Notes on a Nanobody Against an Excisionase Family DNA Binding Protein

The target is an excisionase family DNA binding protein from Micrococcus; the sequence shown may be one domain of it.

Target sequence: MPAALSNQLTIAETAKRLNVSPNTVRRMIAAGDLKAYRYGPRLIRIDPADILAAREPVTSLAALRDEDAR

Starting nanobody, the first reference, with residues numbered sequentially along the chain: EVQLVESGGGLVQPGGSLRLSCAASGVTFDIIVMGWFRQAPGKGREFVATHRDTGYIDRTNYADSVKGRFTISRDNAGNSVYLQMNSLRAEDTAVYYCLFRGLLSPSSVDFSDYWGQGTQVTVSS

The predicted pose of the binder on its target:
């Protein structure tokens, strides 16, 4: 199970941590680059640990290993 | 209405090169994935290459069978994606389809996939 809801971040909070726009976060989620949890039609939450994974160097990204896009 | 138009296919000898283009029109959403798939006669549609553009970290993936020979790229100024195909082989003969993935709305994480009509690539002596 993901982190407790009080410890999870919104899209806006995630955008602030990554220093990107909320649209960039939405694009990352839709492209499969950032794991997110849906708790209803409009309630999207991100675990802090998955934000750290999205910041990893290029060598940790599956794209360099010829894997299918998600 | 969103429309994707492939071009650049044709007949080429083994070892030759072709450059495929795919232009999207009627796009009113953010395009986040661009890619190429192909379908040979009697086979299913197979993955060739994708480029993901999220504005954070760009990612590209290639099928093993084309790695080192094909290069996907895109036009920063427009909604176009390209596939440079070098060192072509008979087994590359197929109809090539482009794929665009776009967000359904500005405030959504949901997406739709759009496909082109295909362009024929034939590699033959």
């Amino acid at each position: 199970m993901p982190a407790a809801l009080s410890n999870q971040l919104t899209i806006a909070e995630t955008a602030k941590r990554l220093n990107v726009s909320p649209n960039t976060v939405r694009r990352m989620i839709a492209a499969g680059d950032l794991k997110a949890y849906r708790y209803g039609p409009r309630l999207i939450r991100i675990d802090p640990a998955d934000i750290l994974a999205a910041r990893e160097p290029v060598t940790s990204l599956a794209a360099l290993r010829d894997e299918d896009a998600r | 209405e969103v429309q994707l138009v492939e071009s650049g296919g044709g007949l080429v000898q083994p070892g030759g090169s072709l450059r495929l283009s795919c232009a999207a029109s009627g796009v009113t959403f953010d395009i986040i994935v661009m890619g190429w798939f192909r379908q040979a006669p009697g086979k299913g549609r197979e993955f060739v290459a994708t480029h993901r553009d999220t504005g954070y970290i760009d990612r590209t993936n290639y099928a093993d069978s084309v790695k080192g020979r094909f290069t996907i790229s895109r036009d920063n100024a427009g909604n176009s994606v390209y596939l440079q195909m070098n060192s072509l082989r008979a087994e590359d003969t197929a109809v090539y389809y482009c794929l665009f993935r776009g967000l359904l709305s500005p405030s959504s994480v949901d997406f739709s996939d759009y496909w082109g009509q295909g362009t024929q690539v034939t590699v033959s002596s």

Nothing described here was made or tested in a laboratory: the structures are computed models, and every effect on binding is a prediction.

Trial 1 made two edits in CDR3, the nanobody's third binding loop: L103I and S108N. In the reference, the binder's Leu103 had only slight contact with the target's Arg26, Arg27 and Ala30, and its Ser108 grazed Arg26. Predicted affinity was essentially unchanged, so the starting design remained the reference. Ile103 now rested against Arg27, Asn108 still grazed Arg26, and the binder's Val109 reached the target's Ile44. Leucine and isoleucine are equal in size and similarly greasy, which probably explains part of the small effect.

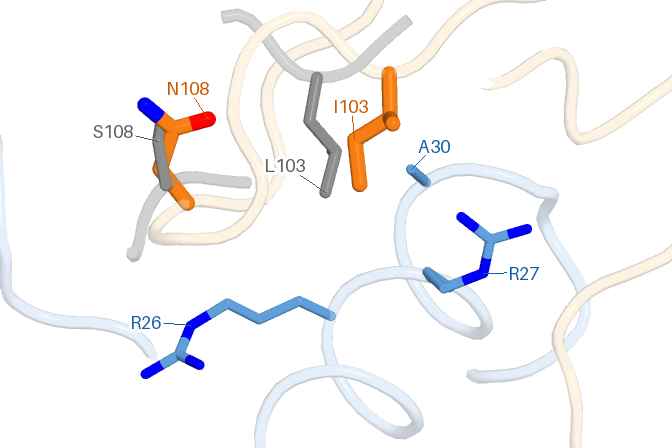
Close-up of L103I and S108N near the target's Arg26, Arg27 and Ala30, with the old side chains gray, the new ones orange and the target's residues blue. These views use one predicted model apiece and draw its polar contacts as dashes; the discussion ignores those that don't recur across predictions.

Trial 2 paired I32E in CDR1 with D110S in CDR3. The binder's Ile32 lay against Arg27, Ala30 and Ala31 on a target helix, while its Asp110 formed a salt bridge with the target's Arg38. The variant was a poorer predicted binder, and neither edit was kept. The model could not place either new side chain reliably, so the contacts explain little. A charged glutamate is a plausible misfit beside two alanines, but the loss of Asp110 could also have contributed.

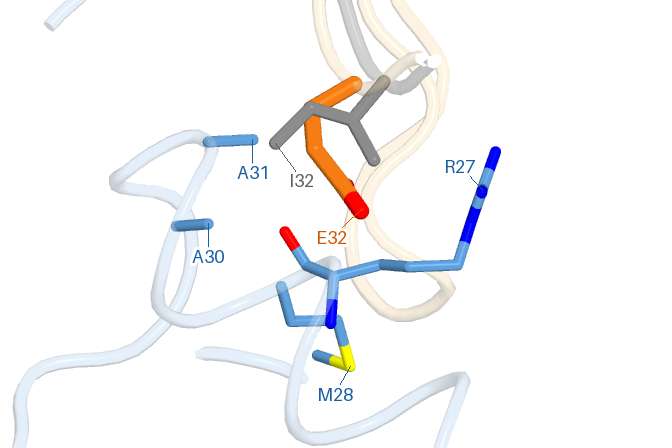
Close-up of I32E, laid onto the earlier design's pose, near the target's Arg27, Met28, Ala30 and Ala31.

Trial 3 tested T54M in CDR2 and S107Q in CDR3. Thr54 of the binder made a hydrogen bond to Arg27 through its backbone and touched Arg27 and Met28; Ser107 only brushed Arg26. The variant was predicted to bind about as tightly as the reference, which stayed in place. The modelled pose moved. Met54 touched Met28 and Asp33, and Gln107 still only brushed Arg26. The binder's Asp53 gained a salt bridge with Arg27, while its Tyr56 lost Met28 and its Arg59 lost a salt bridge with Asp33. These gains and losses may roughly have cancelled.

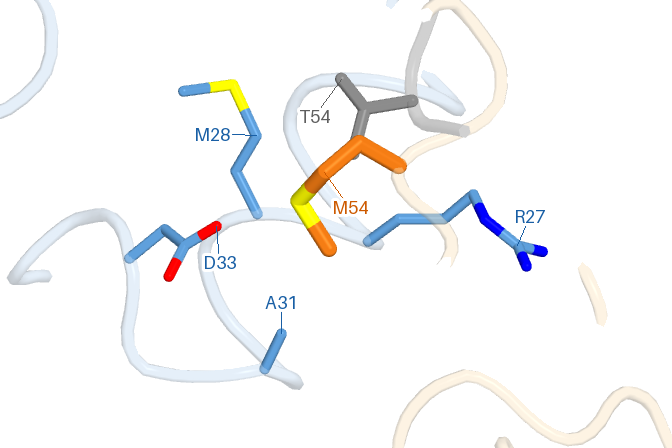
Close-up of T54M near the target's Arg27, Met28, Ala31 and Asp33.

Trial 4 combined I57F in CDR2 with D110N in CDR3. The binder's Ile57 had just a glancing contact with the target's Asp33, and Asp110 again held the salt bridge with Arg38. No clear change in predicted affinity followed, and the reference stood. Neither Phe57 nor Asn110 was placed with confidence, so the contacts do not account for the result. Position 57 had little contact to lose, which may be why a larger side chain there did no visible harm.

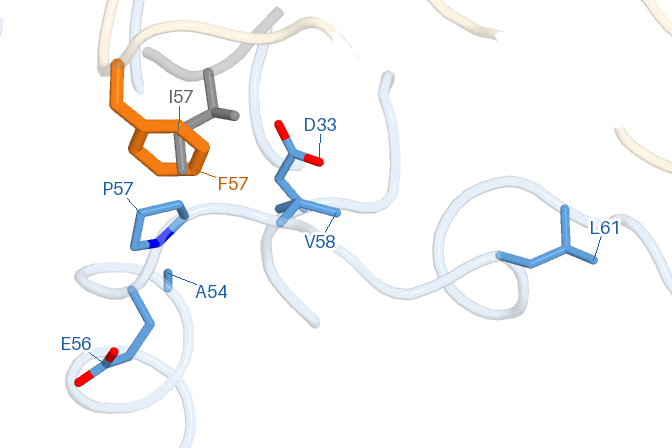
Close-up of I57F near the target's Asp33, Ala54, Glu56, Pro57, Val58 and Leu61.

Trial 5 kept to CDR3, with S107D and D110N. Before the edits, Ser107 grazed the target's Arg26 and Asp110 paired with Arg38. Again the variant was predicted to bind about as well as the reference, and it was not carried forward. The pose moved, Asp107 made slight contact with Asn23 and Arg26, and Asn110 formed a hydrogen bond to Arg38. Asparagine has no charge but is still polar, so that bond may have made up for some of the lost salt bridge.

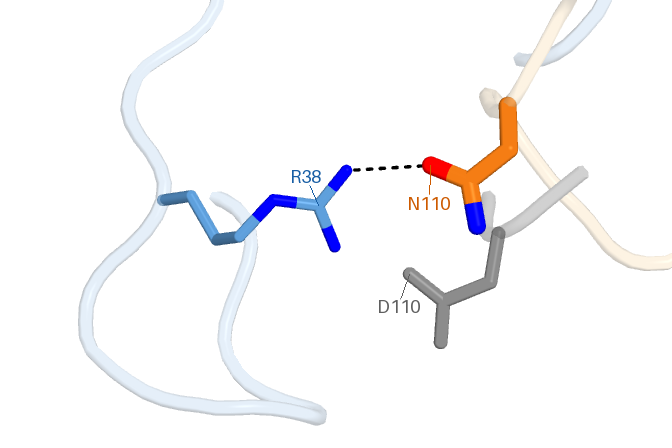
Close-up of D110N near the target's Arg38.

Trial 6 brought back L103I, this time with P106Y, also in CDR3. Leu103 had the same slight contacts as in trial 1, and the binder's Pro106 merely grazed the target's Asn23 and Arg26. Predicted affinity rose by a large margin, and both edits were carried into a new reference. Tyr106 lay against Asn23, Arg26 and Arg27, with a hydrogen bond to Arg27 and another from its backbone to Arg26. Ile103 rested on Arg26, Val109 gained Ala30, and the backbones of Ser108 and Val109 both bonded to Arg38. L103I had changed little in trial 1, so the tyrosine, large, aromatic and able to hydrogen-bond, is the likelier source of the gain, though it was not tested alone.

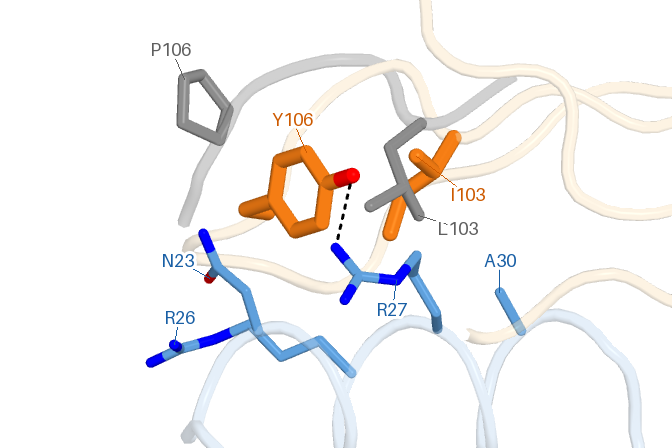
Close-up of P106Y and L103I near the target's Asn23, Arg26, Arg27 and Ala30.

Trial 7 put T54V in CDR2 together with F111N in CDR3. Thr54 held its backbone hydrogen bond to Arg27 and its contacts with Arg27 and Met28, while the binder's Phe111 sat against the target's Ala30. The variant was predicted to bind much more weakly, and the reference did not change. Neither new side chain had a reliable position. Asparagine is smaller and more polar than phenylalanine, so poorer cover over Ala30 is one possible cause, but the two edits cannot be separated.

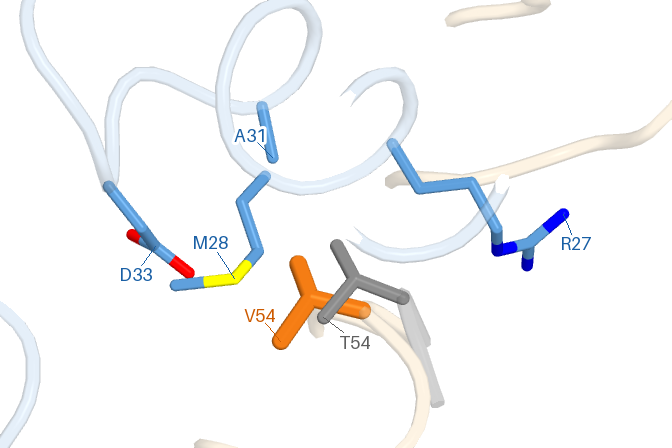
Close-up of T54V near the target's Arg27, Met28, Ala31 and Asp33.

Trial 8 returned to two of these positions with I32S in CDR1 and F111W in CDR3. Ile32 covered Arg27, Ala30 and Ala31, and Phe111 again touched Ala30. This was a far poorer predicted binder, and both edits were dropped. The model gave no dependable placement for Ser32 or Trp111. Serine is small and polar and would cover the alanines less well, which may have mattered; tryptophan's greater bulk may have been a problem too.

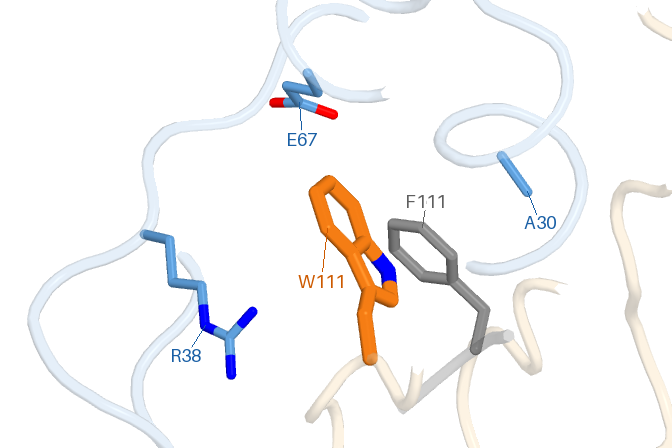
Close-up of F111W near the target's Ala30, Arg38 and Glu67.

Trial 9 changed Y56Q in CDR2 and R101N in CDR3. The binder's Tyr56 rested on Val20, Met28 and Arg55 of the target, and its Arg101 made a hydrogen bond to the backbone of Ala30. Predicted affinity fell sharply, leaving the reference as it was. Neither replacement was positioned with confidence. Glutamine lacks tyrosine's aromatic ring and asparagine is much shorter than arginine, so either loss, or both, could lie behind the drop.

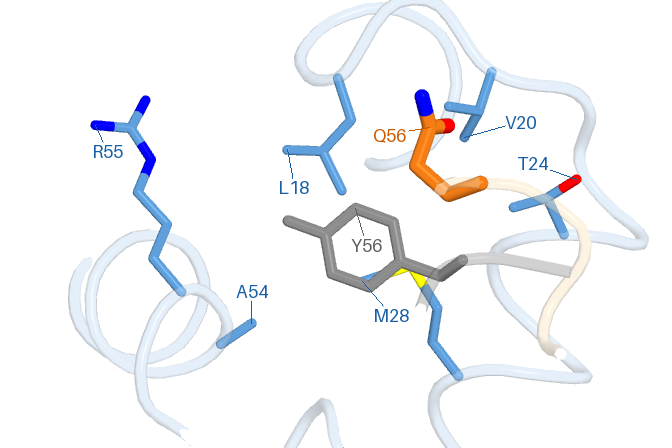
Close-up of Y56Q near the target's Leu18, Val20, Thr24, Met28, Ala54 and Arg55.

Trial 10 joined I32V in CDR1 to S107E in CDR3. Ile32 had its usual contacts with Arg27, Ala30 and Ala31; Ser107 did no more than graze Arg26. The pair made a better predicted binder, and both edits entered the reference. Val32 kept all three of the isoleucine's contacts. Glu107 reached the target's Arg42 and formed a salt bridge with it, and the binder's Arg59 gained a hydrogen bond to the backbone of Glu56. The new pairing of opposite charges, which neither Gln107 nor Asp107 had made, is a reasonable explanation.

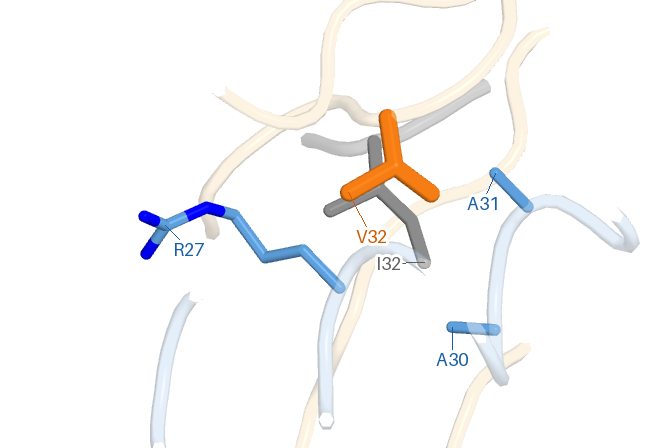
Close-up of I32V near the target's Arg27, Ala30 and Ala31.

Trial 11 tried I103L and E107D, both in CDR3. The binder's Ile103 rested on Arg26, and Glu107 held its salt bridge with Arg42. The variant was predicted to bind far more weakly, and the reference was retained. Leu103 turned to Arg27 and Ala30, Asp107 only grazed Arg26, and Tyr106 lost its contacts with Asn23 and Arg26, including the backbone bond. New salt bridges from Asp30 to Arg27 and from Asp110 to Arg38 did not make up for this. Aspartate is shorter than glutamate, which may be why Arg42 was lost.

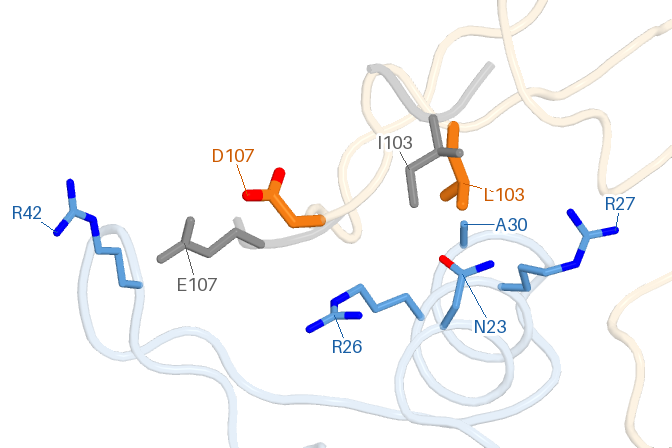
Close-up of I103L and E107D near the target's Asn23, Arg26, Arg27, Ala30 and Arg42.

Trial 12 set R52V in CDR2 beside V109E in CDR3. The binder's Arg52 touched Ala31 and Val58 and formed a salt bridge with the target's Asp33. Val109 lay against Arg26, Ile29 and Ile44, with a backbone hydrogen bond to Arg38. The result was a much poorer predicted binder, and neither edit was adopted. Val52 kept only faint contact with Ala31 and Asp33. Glu109 gained a salt bridge with Arg26 but lost Ile29 and the bond to Arg38, while Ile103 moved from Arg26 to Arg27. Valine cannot pair with Asp33's charge, which may account for part of the fall.

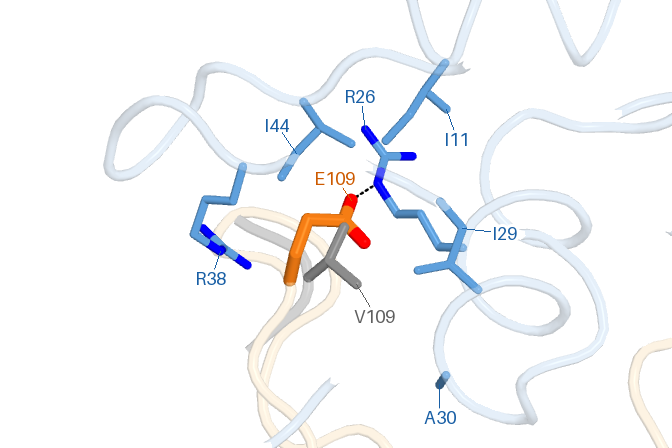
Close-up of V109E near the target's Ile11, Arg26, Ile29, Ala30, Arg38 and Ile44.

Trial 13 tested R101N again, now with Y106T, both in CDR3. Arg101 made hydrogen bonds to the backbone of Ala30 and Leu64, and Tyr106 held its contacts with Asn23, Arg26 and Arg27. Predicted affinity dropped by a wide margin, so the reference went forward unaltered. Neither new side chain was placed reliably. Threonine is smaller than tyrosine and has no ring, so it probably could not replace those contacts; the shorter Asn101 may have added to the loss.

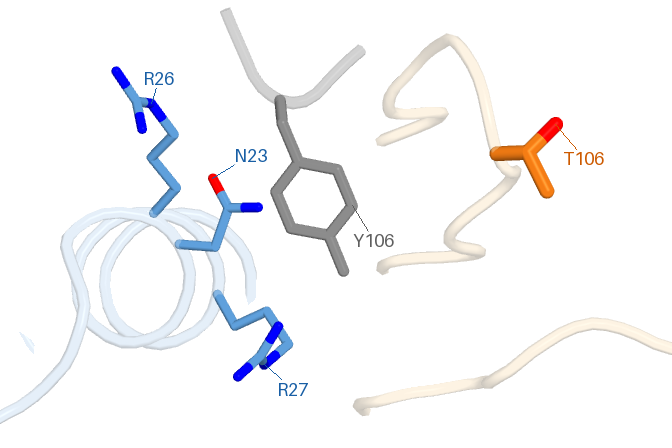
Close-up of Y106T, laid onto the earlier design's pose, near the target's Asn23, Arg26 and Arg27.

Trial 14 made R52H in CDR2 and S108E in CDR3. Arg52 had its salt bridge with Asp33 and its contacts with Ala31 and Val58, while Ser108 offered a backbone hydrogen bond to Arg38. The variant was predicted to bind more tightly, and both edits joined the reference. His52 kept to Asp33, touching it and forming a hydrogen bond. Glu108 preserved the backbone bond to Arg38 and added a salt bridge with Arg42, although Arg59 lost its salt bridge with Asp33. A second acidic side chain near Arg42 is a likely contributor.

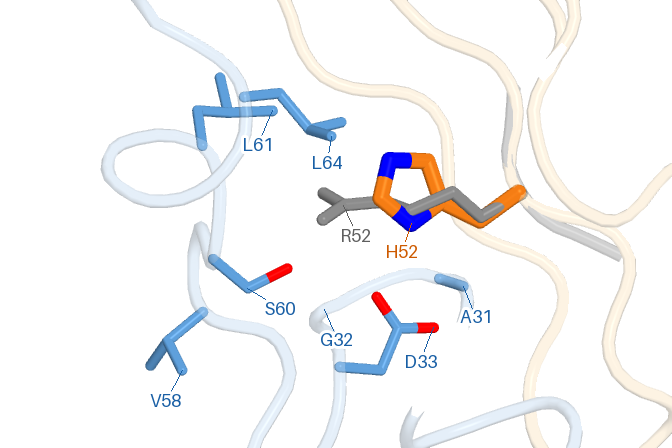
Close-up of R52H near the target's Ala31, Gly32, Asp33, Val58, Ser60, Leu61 and Leu64.

Trial 15 paired R59H in CDR2 with L104Y in CDR3. Arg59 made hydrogen bonds to the backbone of the target's Ala54 and Glu56, whereas the binder's Leu104 had no lasting contact with the target. The predicted loss of affinity was large, and the reference held. The pose moved, His59 bonded to Asp33 instead, and Tyr104 also found no lasting contact. Histidine is shorter than arginine, which may explain the lost backbone bonds, but the effect of Tyr104 remains unknown.

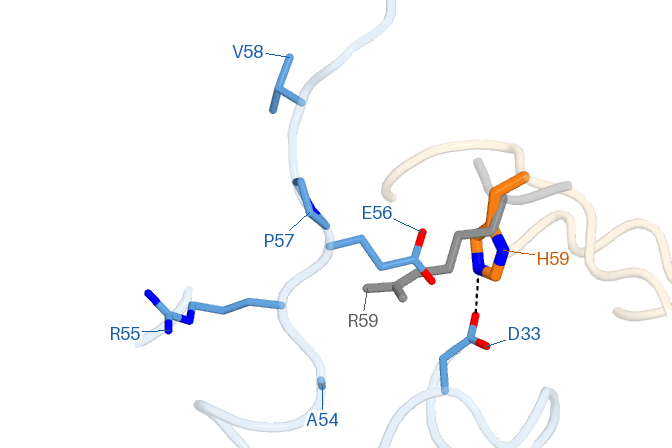
Close-up of R59H near the target's Asp33, Ala54, Arg55, Glu56, Pro57 and Val58.

Trial 16 edited two neighbors in CDR3, E108D and V109W. Glu108 held Arg42 by a salt bridge and Arg38 by its backbone; Val109 touched Arg26, Ile29, Ala30 and Ile44 and also bonded to Arg38 through its backbone. The pair was a poorer predicted binder and was not kept. Asp108 had no lasting contact. Trp109 reached Ile11 but lost Ala30 and the bond to Arg38, and Tyr106 lost its backbone bond to Arg26. As at position 107, the shorter aspartate may simply not have reached Arg42.

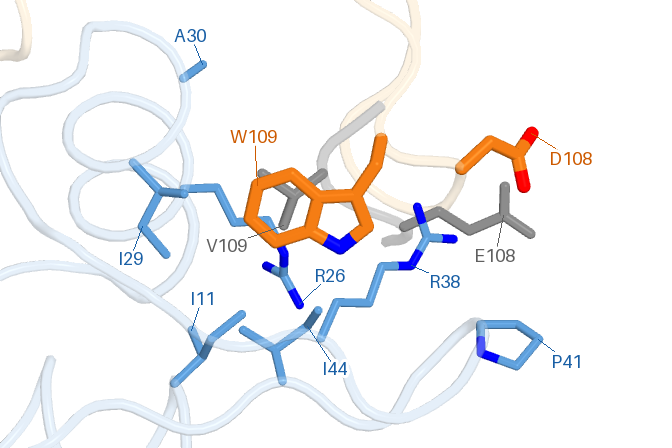
Close-up of V109W and E108D near the target's Ile11, Arg26, Ile29, Ala30, Arg38, Pro41 and Ile44.

The best design overall was therefore the one from trial 14, carrying I32V, R52H, L103I, P106Y, S107E and S108E. It was predicted to bind far more tightly than the starting nanobody, and its modelled interface deserves moderate confidence.

Best design: EVQLVESGGGLVQPGGSLRLSCAASGVTFDIVVMGWFRQAPGKGREFVATHHDTGYIDRTNYADSVKGRFTISRDNAGNSVYLQMNSLRAEDTAVYYCLFRGILSYEEVDFSDYWGQGTQVTVSS

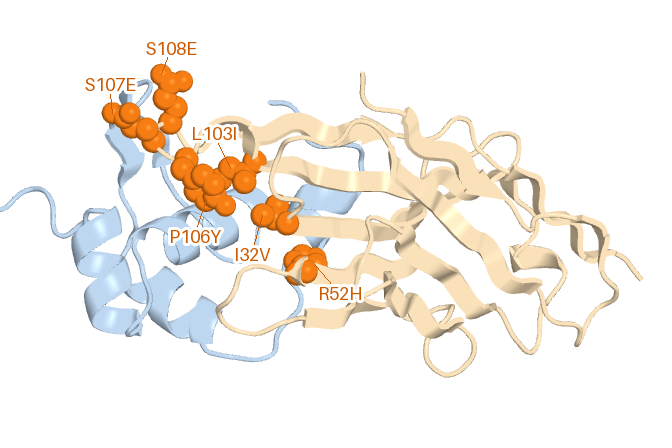
The whole final complex, with the target pale blue, the binder pale orange and the side chains that differ from the start shown as orange spheres.

What does this target want from a binder? Each trial changed two residues at once, so these lessons are leanings. Along the helix bearing Arg26, Arg27 and Ala30, the predictions favor a large aromatic side chain that can hydrogen-bond at position 106, where tyrosine did well, and a compact greasy one at position 32, where isoleucine and valine both served while glutamate and serine came with losses. They also favor keeping Phe111, since neither the smaller asparagine nor the larger tryptophan appeared in a successful variant.

Near Arg42, they favor glutamate at positions 107 and 108. Aspartate made no lasting contact with Arg42 at either. Facing Asp33, position 52 appears to need a side chain that can pair with an acid, such as arginine or histidine, and not valine. Tyr56, Arg59 and Arg101 are best left alone: each was replaced only in variants that fell far behind, though never by itself. Val109 also seems worth keeping, as both glutamate and tryptophan lost its backbone bond to Arg38.

Some positions looked more forgiving. Asparagine at 110 twice left the prediction about level, as did phenylalanine at 57 and methionine at 54, although valine at 54 came with a large loss that may belong to its partner. The things to avoid, then, are acidic or small polar side chains against the alanines, shortened acids near Arg42, and the loss of the tyrosine at 106.